Researcher: The target is a beta-lactamase-inhibitor-like, PepSY-like protein from Acidaminococcaceae: MEKIRVITLCFVLLFGFASFTHAELPASRIALGVQLGAKFEDAKNVFGVPERVTMEEVKSEAYGDFVESTFIYEKESIIVKFYNENAWRIESNGKNGWATPDGVTVGMSLKDMYARLGKEDIKNPAENGETLYWYNHDTKQQVNVGNLYVFVKNGRVSRIVIAYQ

The starting minibinder is: MLEIKAFLYNGEIPKFVKFKAYSEKEALEELRKTLKEMGAEEFFEEVERKVKEFLADKNKTQVSIILGDVIVVVVVKR

In silico complex, binder last:
Amino acid sequence: MEKIRVITLCFVLLFGFASFTHAELPASRIALGVQLGAKFEDAKNVFGVPERVTMEEVKSEAYGDFVESTFIYEKESIIVKFYNENAWRIESNGKNGWATPDGVTVGMSLKDMYARLGKEDIKNPAENGETLYWYNHDTKQQVNVGNLYVFVKNGRVSRIVIAYQ
Amino acid sequence: MLEIKAFLYNGEIPKFVKFKAYSEKEALEELRKTLKEMGAEEFFEEVERKVKEFLADKNKTQVSIILGDVIVVVVVKR
Repeated sequence: MEKIRVITLCFVLLFGFASFTHAELPASRIALGVQLGAKFEDAKNVFGVPERVTMEEVKSEAYGDFVESTFIYEKESIIVKFYNENAWRIESNGKNGWATPDGVTVGMSLKDMYARLGKEDIKNPAENGETLYWYNHDTKQQVNVGNLYVFVKNGRVSRIVIAYQ
Repeated sequence: MLEIKAFLYNGEIPKFVKFKAYSEKEALEELRKTLKEMGAEEFFEEVERKVKEFLADKNKTQVSIILGDVIVVVVVKR
């Protein structure tokens, strides 16, 4: 059993089922420079050599140990987290020009974000005065596609995260 | 005794190792062996210098060493 499948399943089980569903964004629209599942080389080819890398061994009785490596691009405010060798989470945390395939980027107005993505599945308060707009919240589909998390502060996109749940 | 975990990336292929070392010399010998296996032994002199500095600083548990396309991350548990 692939460790990636096990981690994705655990994330799905932790979040439960939403009471209301929308059309799922396809995997091709869940990208930020690279897609989820990208290798170290793919991230290096797109974002360059990271400025800093961290590593953590994660222990799991049910699924075995794995290594989480994190590529940190401080100048561009990009973070890529890897489950062993595969990207499971990509963050854009600054106004750096990186955008999703729909053109959603940090600094964009909430109105323009909605014009590109439509209504979110879940809207929740988040830290630091941000509001989370969560796309692809569907426990049955989370295993195969991934989530788009758009954070908005003062009416503008403040950070973007794509991740397996 | 030192419990060491290391992530090594030679620009194409990553490798994760973990081992116990009963001296700084033993830890460095194991890191050199791993770099050699990955075709990156030429980077060992600089890795050695940075790992020695890292191990001397008890406030640090992790160091990342980036030398062009080569990445070495060392995590220690004392």

Where do they meet?

Modeller: The binder's four strands cover target Val53, Met55, Val67, Phe71 and Phe40. At the rim, binder Lys5 and Lys18 form salt bridges with target Glu57. All structures and binding outcomes here are computed estimates, not measurements.

Researcher: What do G11F and I13E do?

Modeller: The mutant scores far below the parent sequence, with no reliable pose. In the parent's loop, Gly11 grazes target Lys44 and Ile13 has no steady contact, so lost contacts don't explain it.

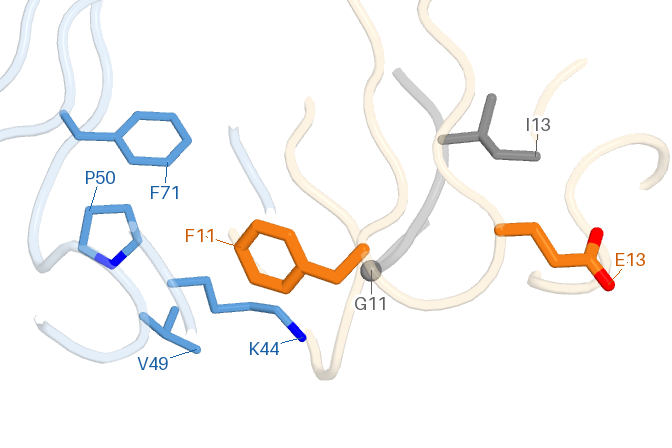
G11F and I13E overlaid near target Lys44, Val49, Pro50 and Phe71, with old side chains gray, new ones orange and target residues blue. Only one of the repeated predictions is pictured each time, with dashes for its possible hydrogen bonds; only those that persist from model to model count as bonds in the text.

Researcher: And F16W with Q62N?

Modeller: A large predicted loss, leaving the placement uncertain. Binder Phe16, on strand 2, packs against target Met55, Glu57 and Val67, while Gln62, on strand 3, hydrogen-bonds to that methionine's backbone. Tryptophan may be too bulky, or asparagine too short.

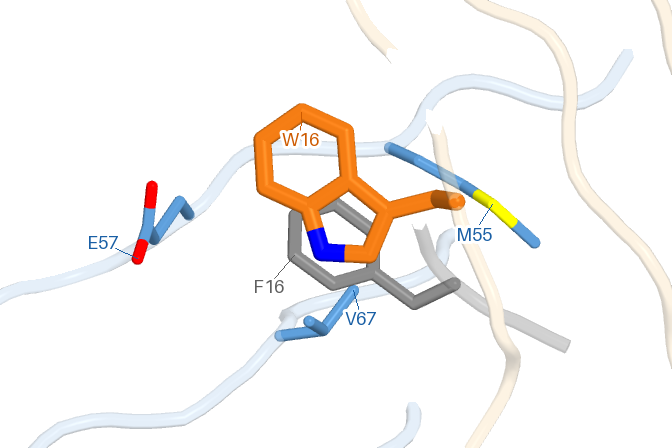
F16W beside target Met55, Glu57 and Val67.

Researcher: How about A6L and S64Y?

Modeller: They rank far worse, without a dependable pose. Binder Ala6 only brushes target Met55, and Ser64 sits against target Val53. Larger side chains may crowd these strands.

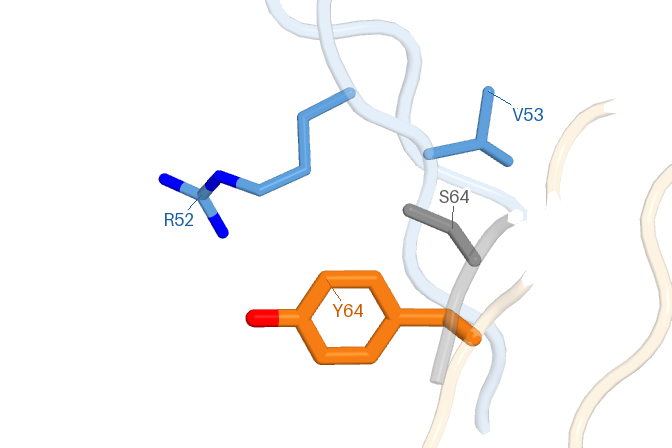
S64Y overlaid near target Arg52 and Val53.

Researcher: K5G with I71T?

Modeller: The pair is predicted to be very damaging, and no clear complex emerges. Glycine cannot make binder Lys5's salt bridge, and polar threonine probably suits target Pro50, Val53 and Phe71 less than strand 4's isoleucine does.

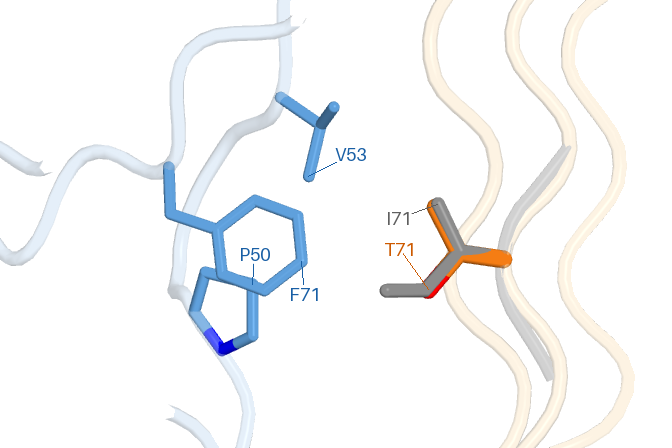
I71T overlaid near target Pro50, Val53 and Phe71.

Researcher: What about E42D and Q62R?

Modeller: Far inferior by the score, with the pose unresolved. Binder Glu42, in helix 2, has no steady contact, so suspicion falls on replacing Gln62 beside target Thr54 and Met55, though neither mutation is isolated.

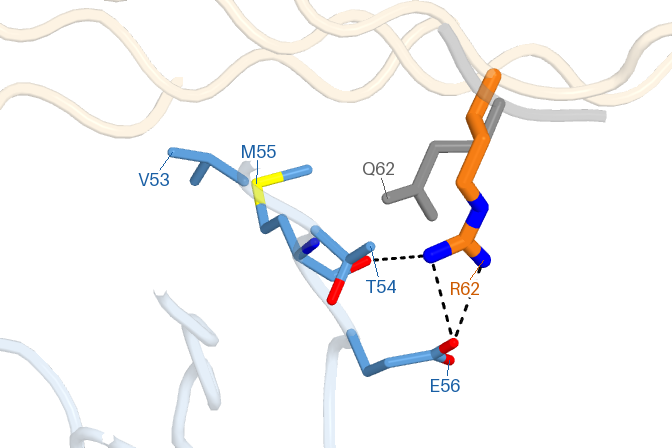
Q62R beside target Val53, Thr54, Met55 and Glu56.

Researcher: I66P and G68A?

Modeller: This mutant scores far lower and has no trustworthy placement. Binder Ile66 rests on target Arg52, and Gly68 skims target Val49. Proline could disrupt strand 3, and alanine could strain the following loop.

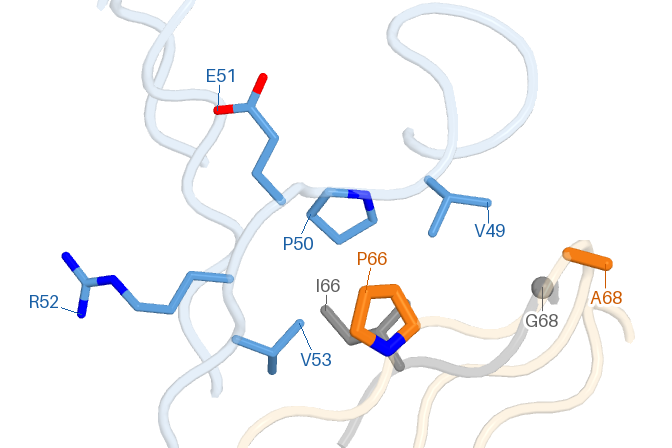
I66P and G68A along target Val49 through Val53.

Researcher: K5R with G11K?

Modeller: A predicted gain, making this the parent sequence. Binder Lys11 packs on target Glu41, a plausible charge match, although Arg5 loses the bridge to target Glu57. The pose shifts, taking binder Phe7 off target Phe40 and onto Glu56, Glu57 and Val67, so the cause is ambiguous.

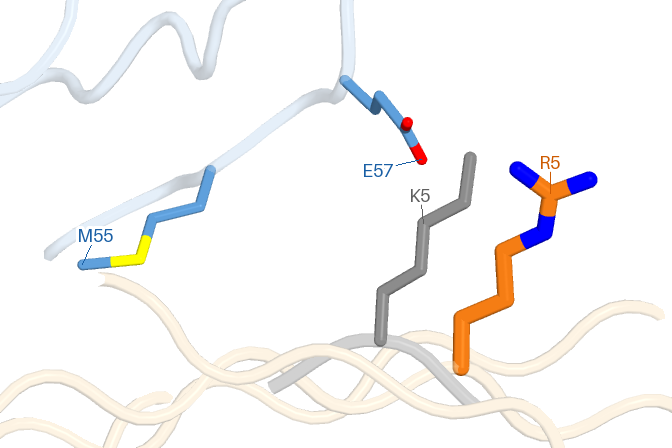
K5R near target Met55 and Glu57.

Researcher: Y9V and Q62K?

Modeller: They rank much worse, with no convincing pose. Binder Tyr9, on strand 1, covers target Phe40 and Glu85, which valine may not reach. The glutamine against target Thr54 goes too.

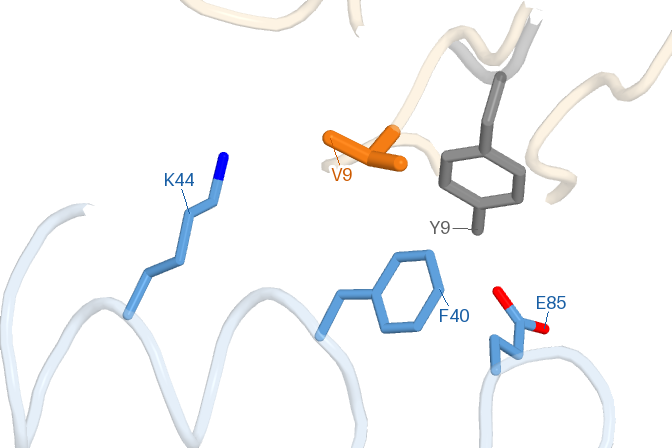
Y9V overlaid near target Phe40, Lys44 and Glu85.

Researcher: R5K with K11Y?

Modeller: The mutant scores above the parent sequence and replaces it. Binder Lys5 regains its bridge to target Glu57, while Tyr11 extends the loop's contact from target Glu41 to Phe40 and Lys44. Binder Asp69 also pairs with that lysine. Both aromatic packing and charge pairing may contribute.

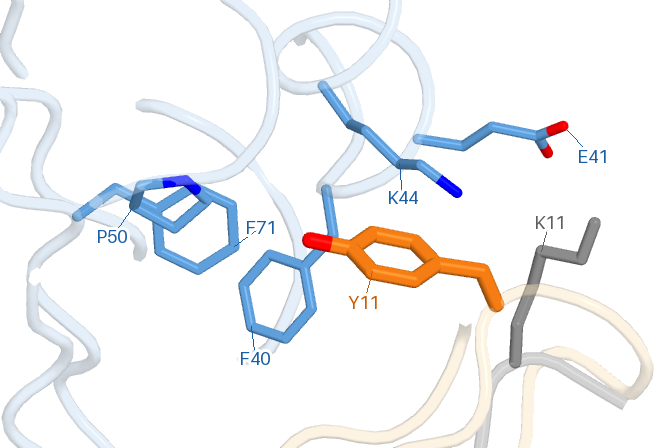
K11Y among target Phe40, Glu41, Lys44, Pro50 and Phe71.

Researcher: F16R and I66W?

Modeller: Inferior by the score. Binder Arg16 forms a salt bridge with target Glu85 but gives up packing on Phe40, Met55 and Val67. Binder Trp66 spreads to target Lys44, Val49 and Phe71, while the bridge from binder Asp69 disappears. The new contacts apparently don't repay the losses.

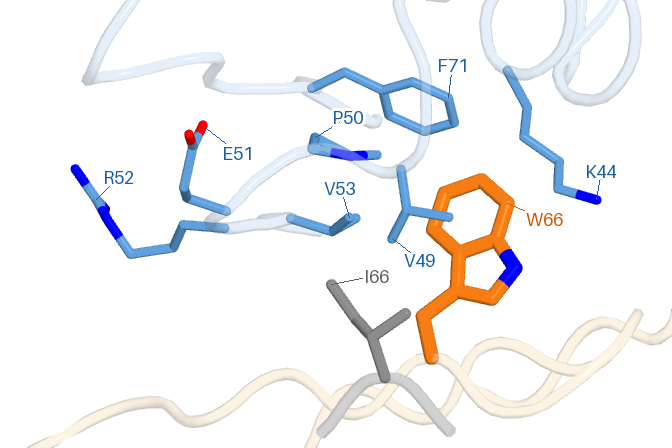
I66W among target Lys44, Val49 through Val53, and Phe71.

Researcher: F7Y with V73A?

Modeller: A large predicted loss, with no settled pose. Binder Phe7 and Val73 both lie on target Met55. An added hydroxyl may be awkward to bury there, and alanine may leave a gap.

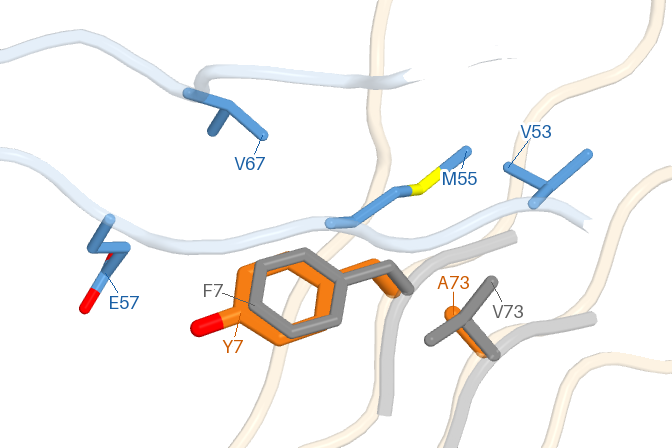
F7Y and V73A beside target Val53, Met55, Glu57 and Val67.

Researcher: F16W and K18V?

Modeller: The mutant ranks far worse and cannot be placed reliably. Valine cannot make binder Lys18's bridge to target Glu57. Tryptophan again accompanies a loss, hinting at limited room beside target Met55 and Val67.

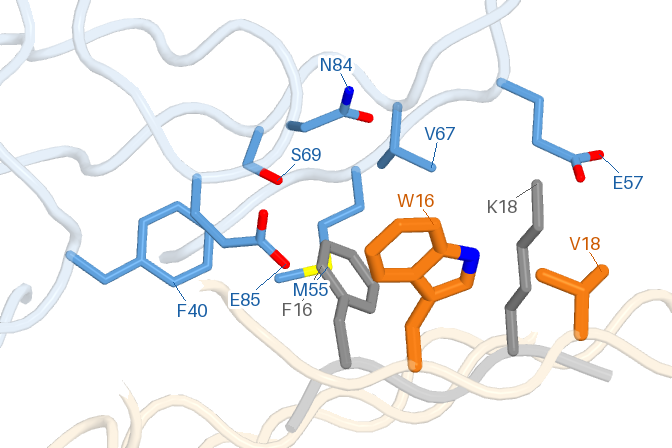
F16W overlaid near target Phe40, Met55, Glu57, Val67 and Glu85.

Researcher: D69G with V75I?

Modeller: These are predicted to be strongly damaging. The binder's loop loses its bridge to target Lys44, and Ile75 lacks valine's faint touch on target Met55. The pose moves, also separating binder Lys5 from target Glu57. The charge pairs may help position the binder.

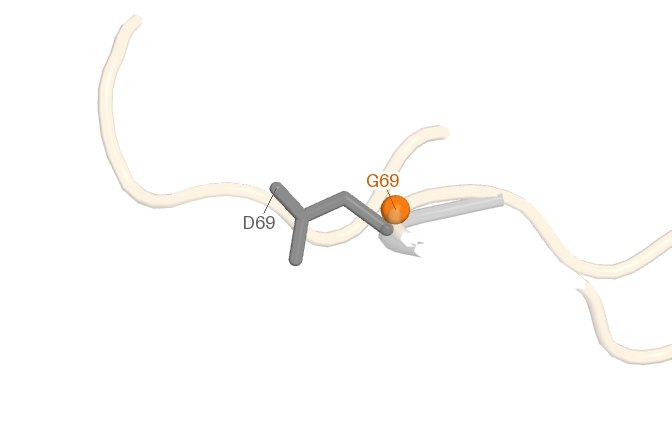
D69G, with the old binder overlaid on the new pose and no target residue near enough to draw.

Researcher: F7E and I66L?

Modeller: They score far below the parent sequence, and the pose is indeterminate. Glutamate would bring negative charge against target Met55, Val67 and acidic Glu57, a likely mismatch. Leucine could also fit differently against target Pro50 and Val53.

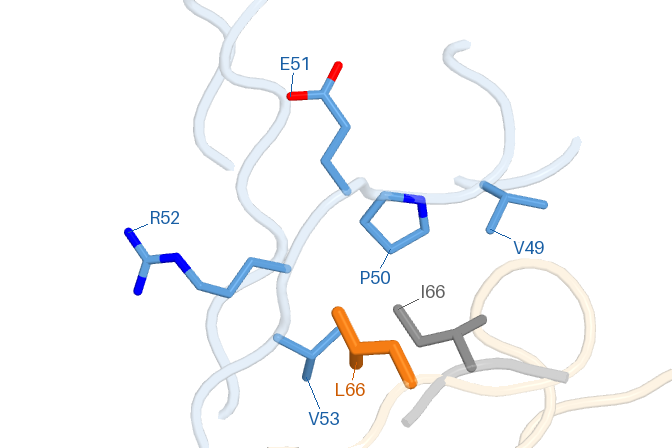
I66L overlaid near target Val49 through Val53.

Researcher: F7Y with Y9H?

Modeller: Much inferior by the score. Binder Tyr7 keeps target Met55 and Val67 but trades Glu57 for Phe40 and Asn84. Binder His9 hydrogen-bonds to target Glu85 but leaves Phe40, and binder Lys5 loses its bridge. The hydrogen bond seems insufficient compensation.

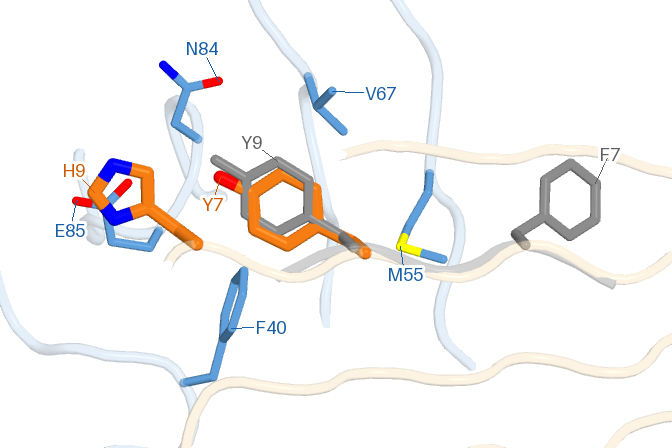
F7Y and Y9H near target Phe40, Met55, Val67, Asn84 and Glu85, with the old binder overlaid.

Researcher: Y9F and F16I?

Modeller: A steep predicted loss, without a credible pose. Both original binder rings touch target Phe40 and Glu85. Tyrosine's hydroxyl may matter, or branched isoleucine may poorly replace a flat ring.

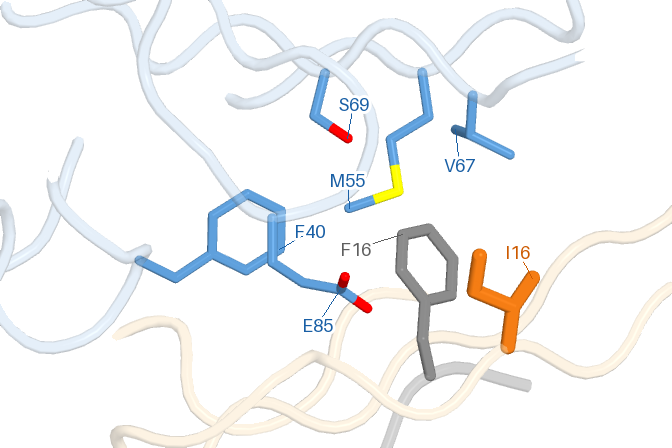
F16I overlaid near target Phe40, Met55, Val67, Ser69 and Glu85.

Researcher: Y11F with K50E?

Modeller: The pair is predicted to be advantageous and becomes the parent sequence. Binder Phe11 keeps target Phe40 and Lys44, leaves Glu41, and reaches Val49, Pro50 and Phe71. Without the hydroxyl, the ring may settle better into this hydrophobic patch. Binder position 50, in helix 2, makes no steady contact either way, but could act indirectly. The earlier loss with G11F may therefore reflect I13E.

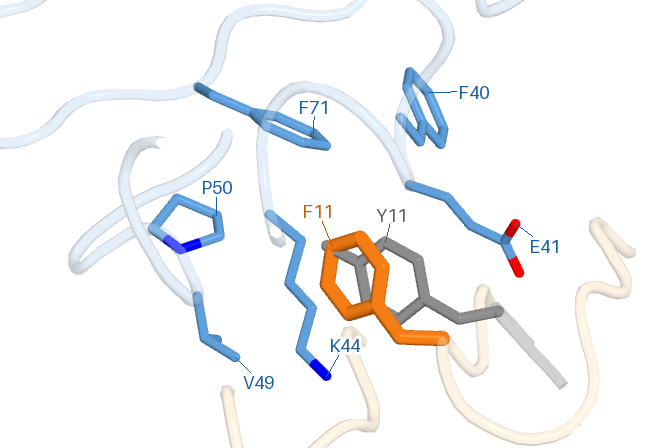
Y11F among target Phe40, Glu41, Lys44, Val49, Pro50 and Phe71.

Researcher: F11Y and Q62N?

Modeller: The mutant ranks far worse. The pose shifts, binder Tyr11 loses steady contact, and Asn62 merely grazes target Glu51 and Arg52, without the hydrogen bond to Met55. An earlier parent accommodates Tyr11, so losing Gln62 probably contributes.

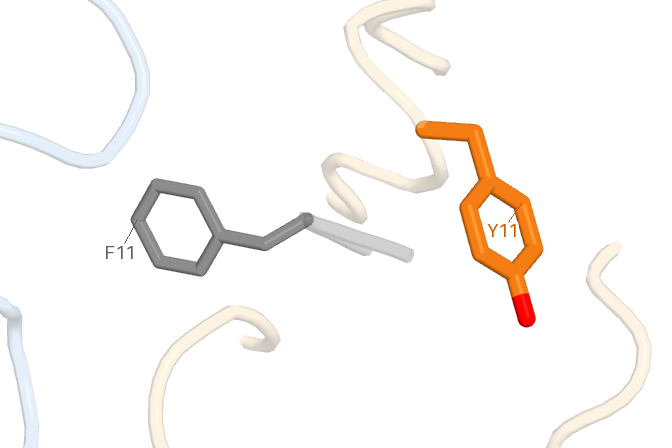
F11Y, with the old binder overlaid on the new pose and no target residue close enough to show.

Researcher: Which design ranks best overall?

Modeller: The one carrying G11F and K50E relative to the start: MLEIKAFLYNFEIPKFVKFKAYSEKEALEELRKTLKEMGAEEFFEEVEREVKEFLADKNKTQVSIILGDVIVVVVVKR

It scores far above the starting design, with a confidently predicted interface.

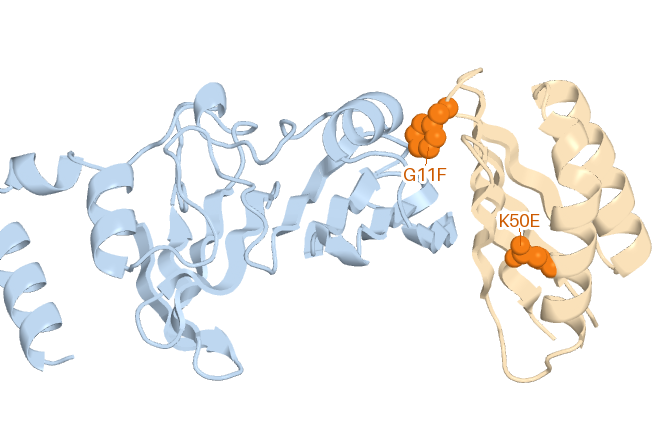
The final complex, with the target pale blue, the binder pale orange and the changed side chains as orange spheres.

Researcher: What does this target want from a binder?

Modeller: The predictions favor a hydrophobic centre with matched charges around it. Binder Phe7 and Phe16 cover target Met55 and Val67, while binder Ile71 and Val73 cover target Val53. Binder Tyr9 meets target Phe40, and binder Phe11 fills the patch by target Val49, Pro50 and Phe71.

At the rim, they favor binder Lys5 and Lys18 against target Glu57, and binder Asp69 against target Lys44. Along the target's Glu51 to Met55 strand, keep binder Ile66, a small Ser64 and the backbone-bonding Gln62.

Avoid adding charge or bulk at binder positions 7 and 16, shrinking the central side chains, or replacing Gln62. Because the mutations come in pairs, these single-position preferences remain inferences.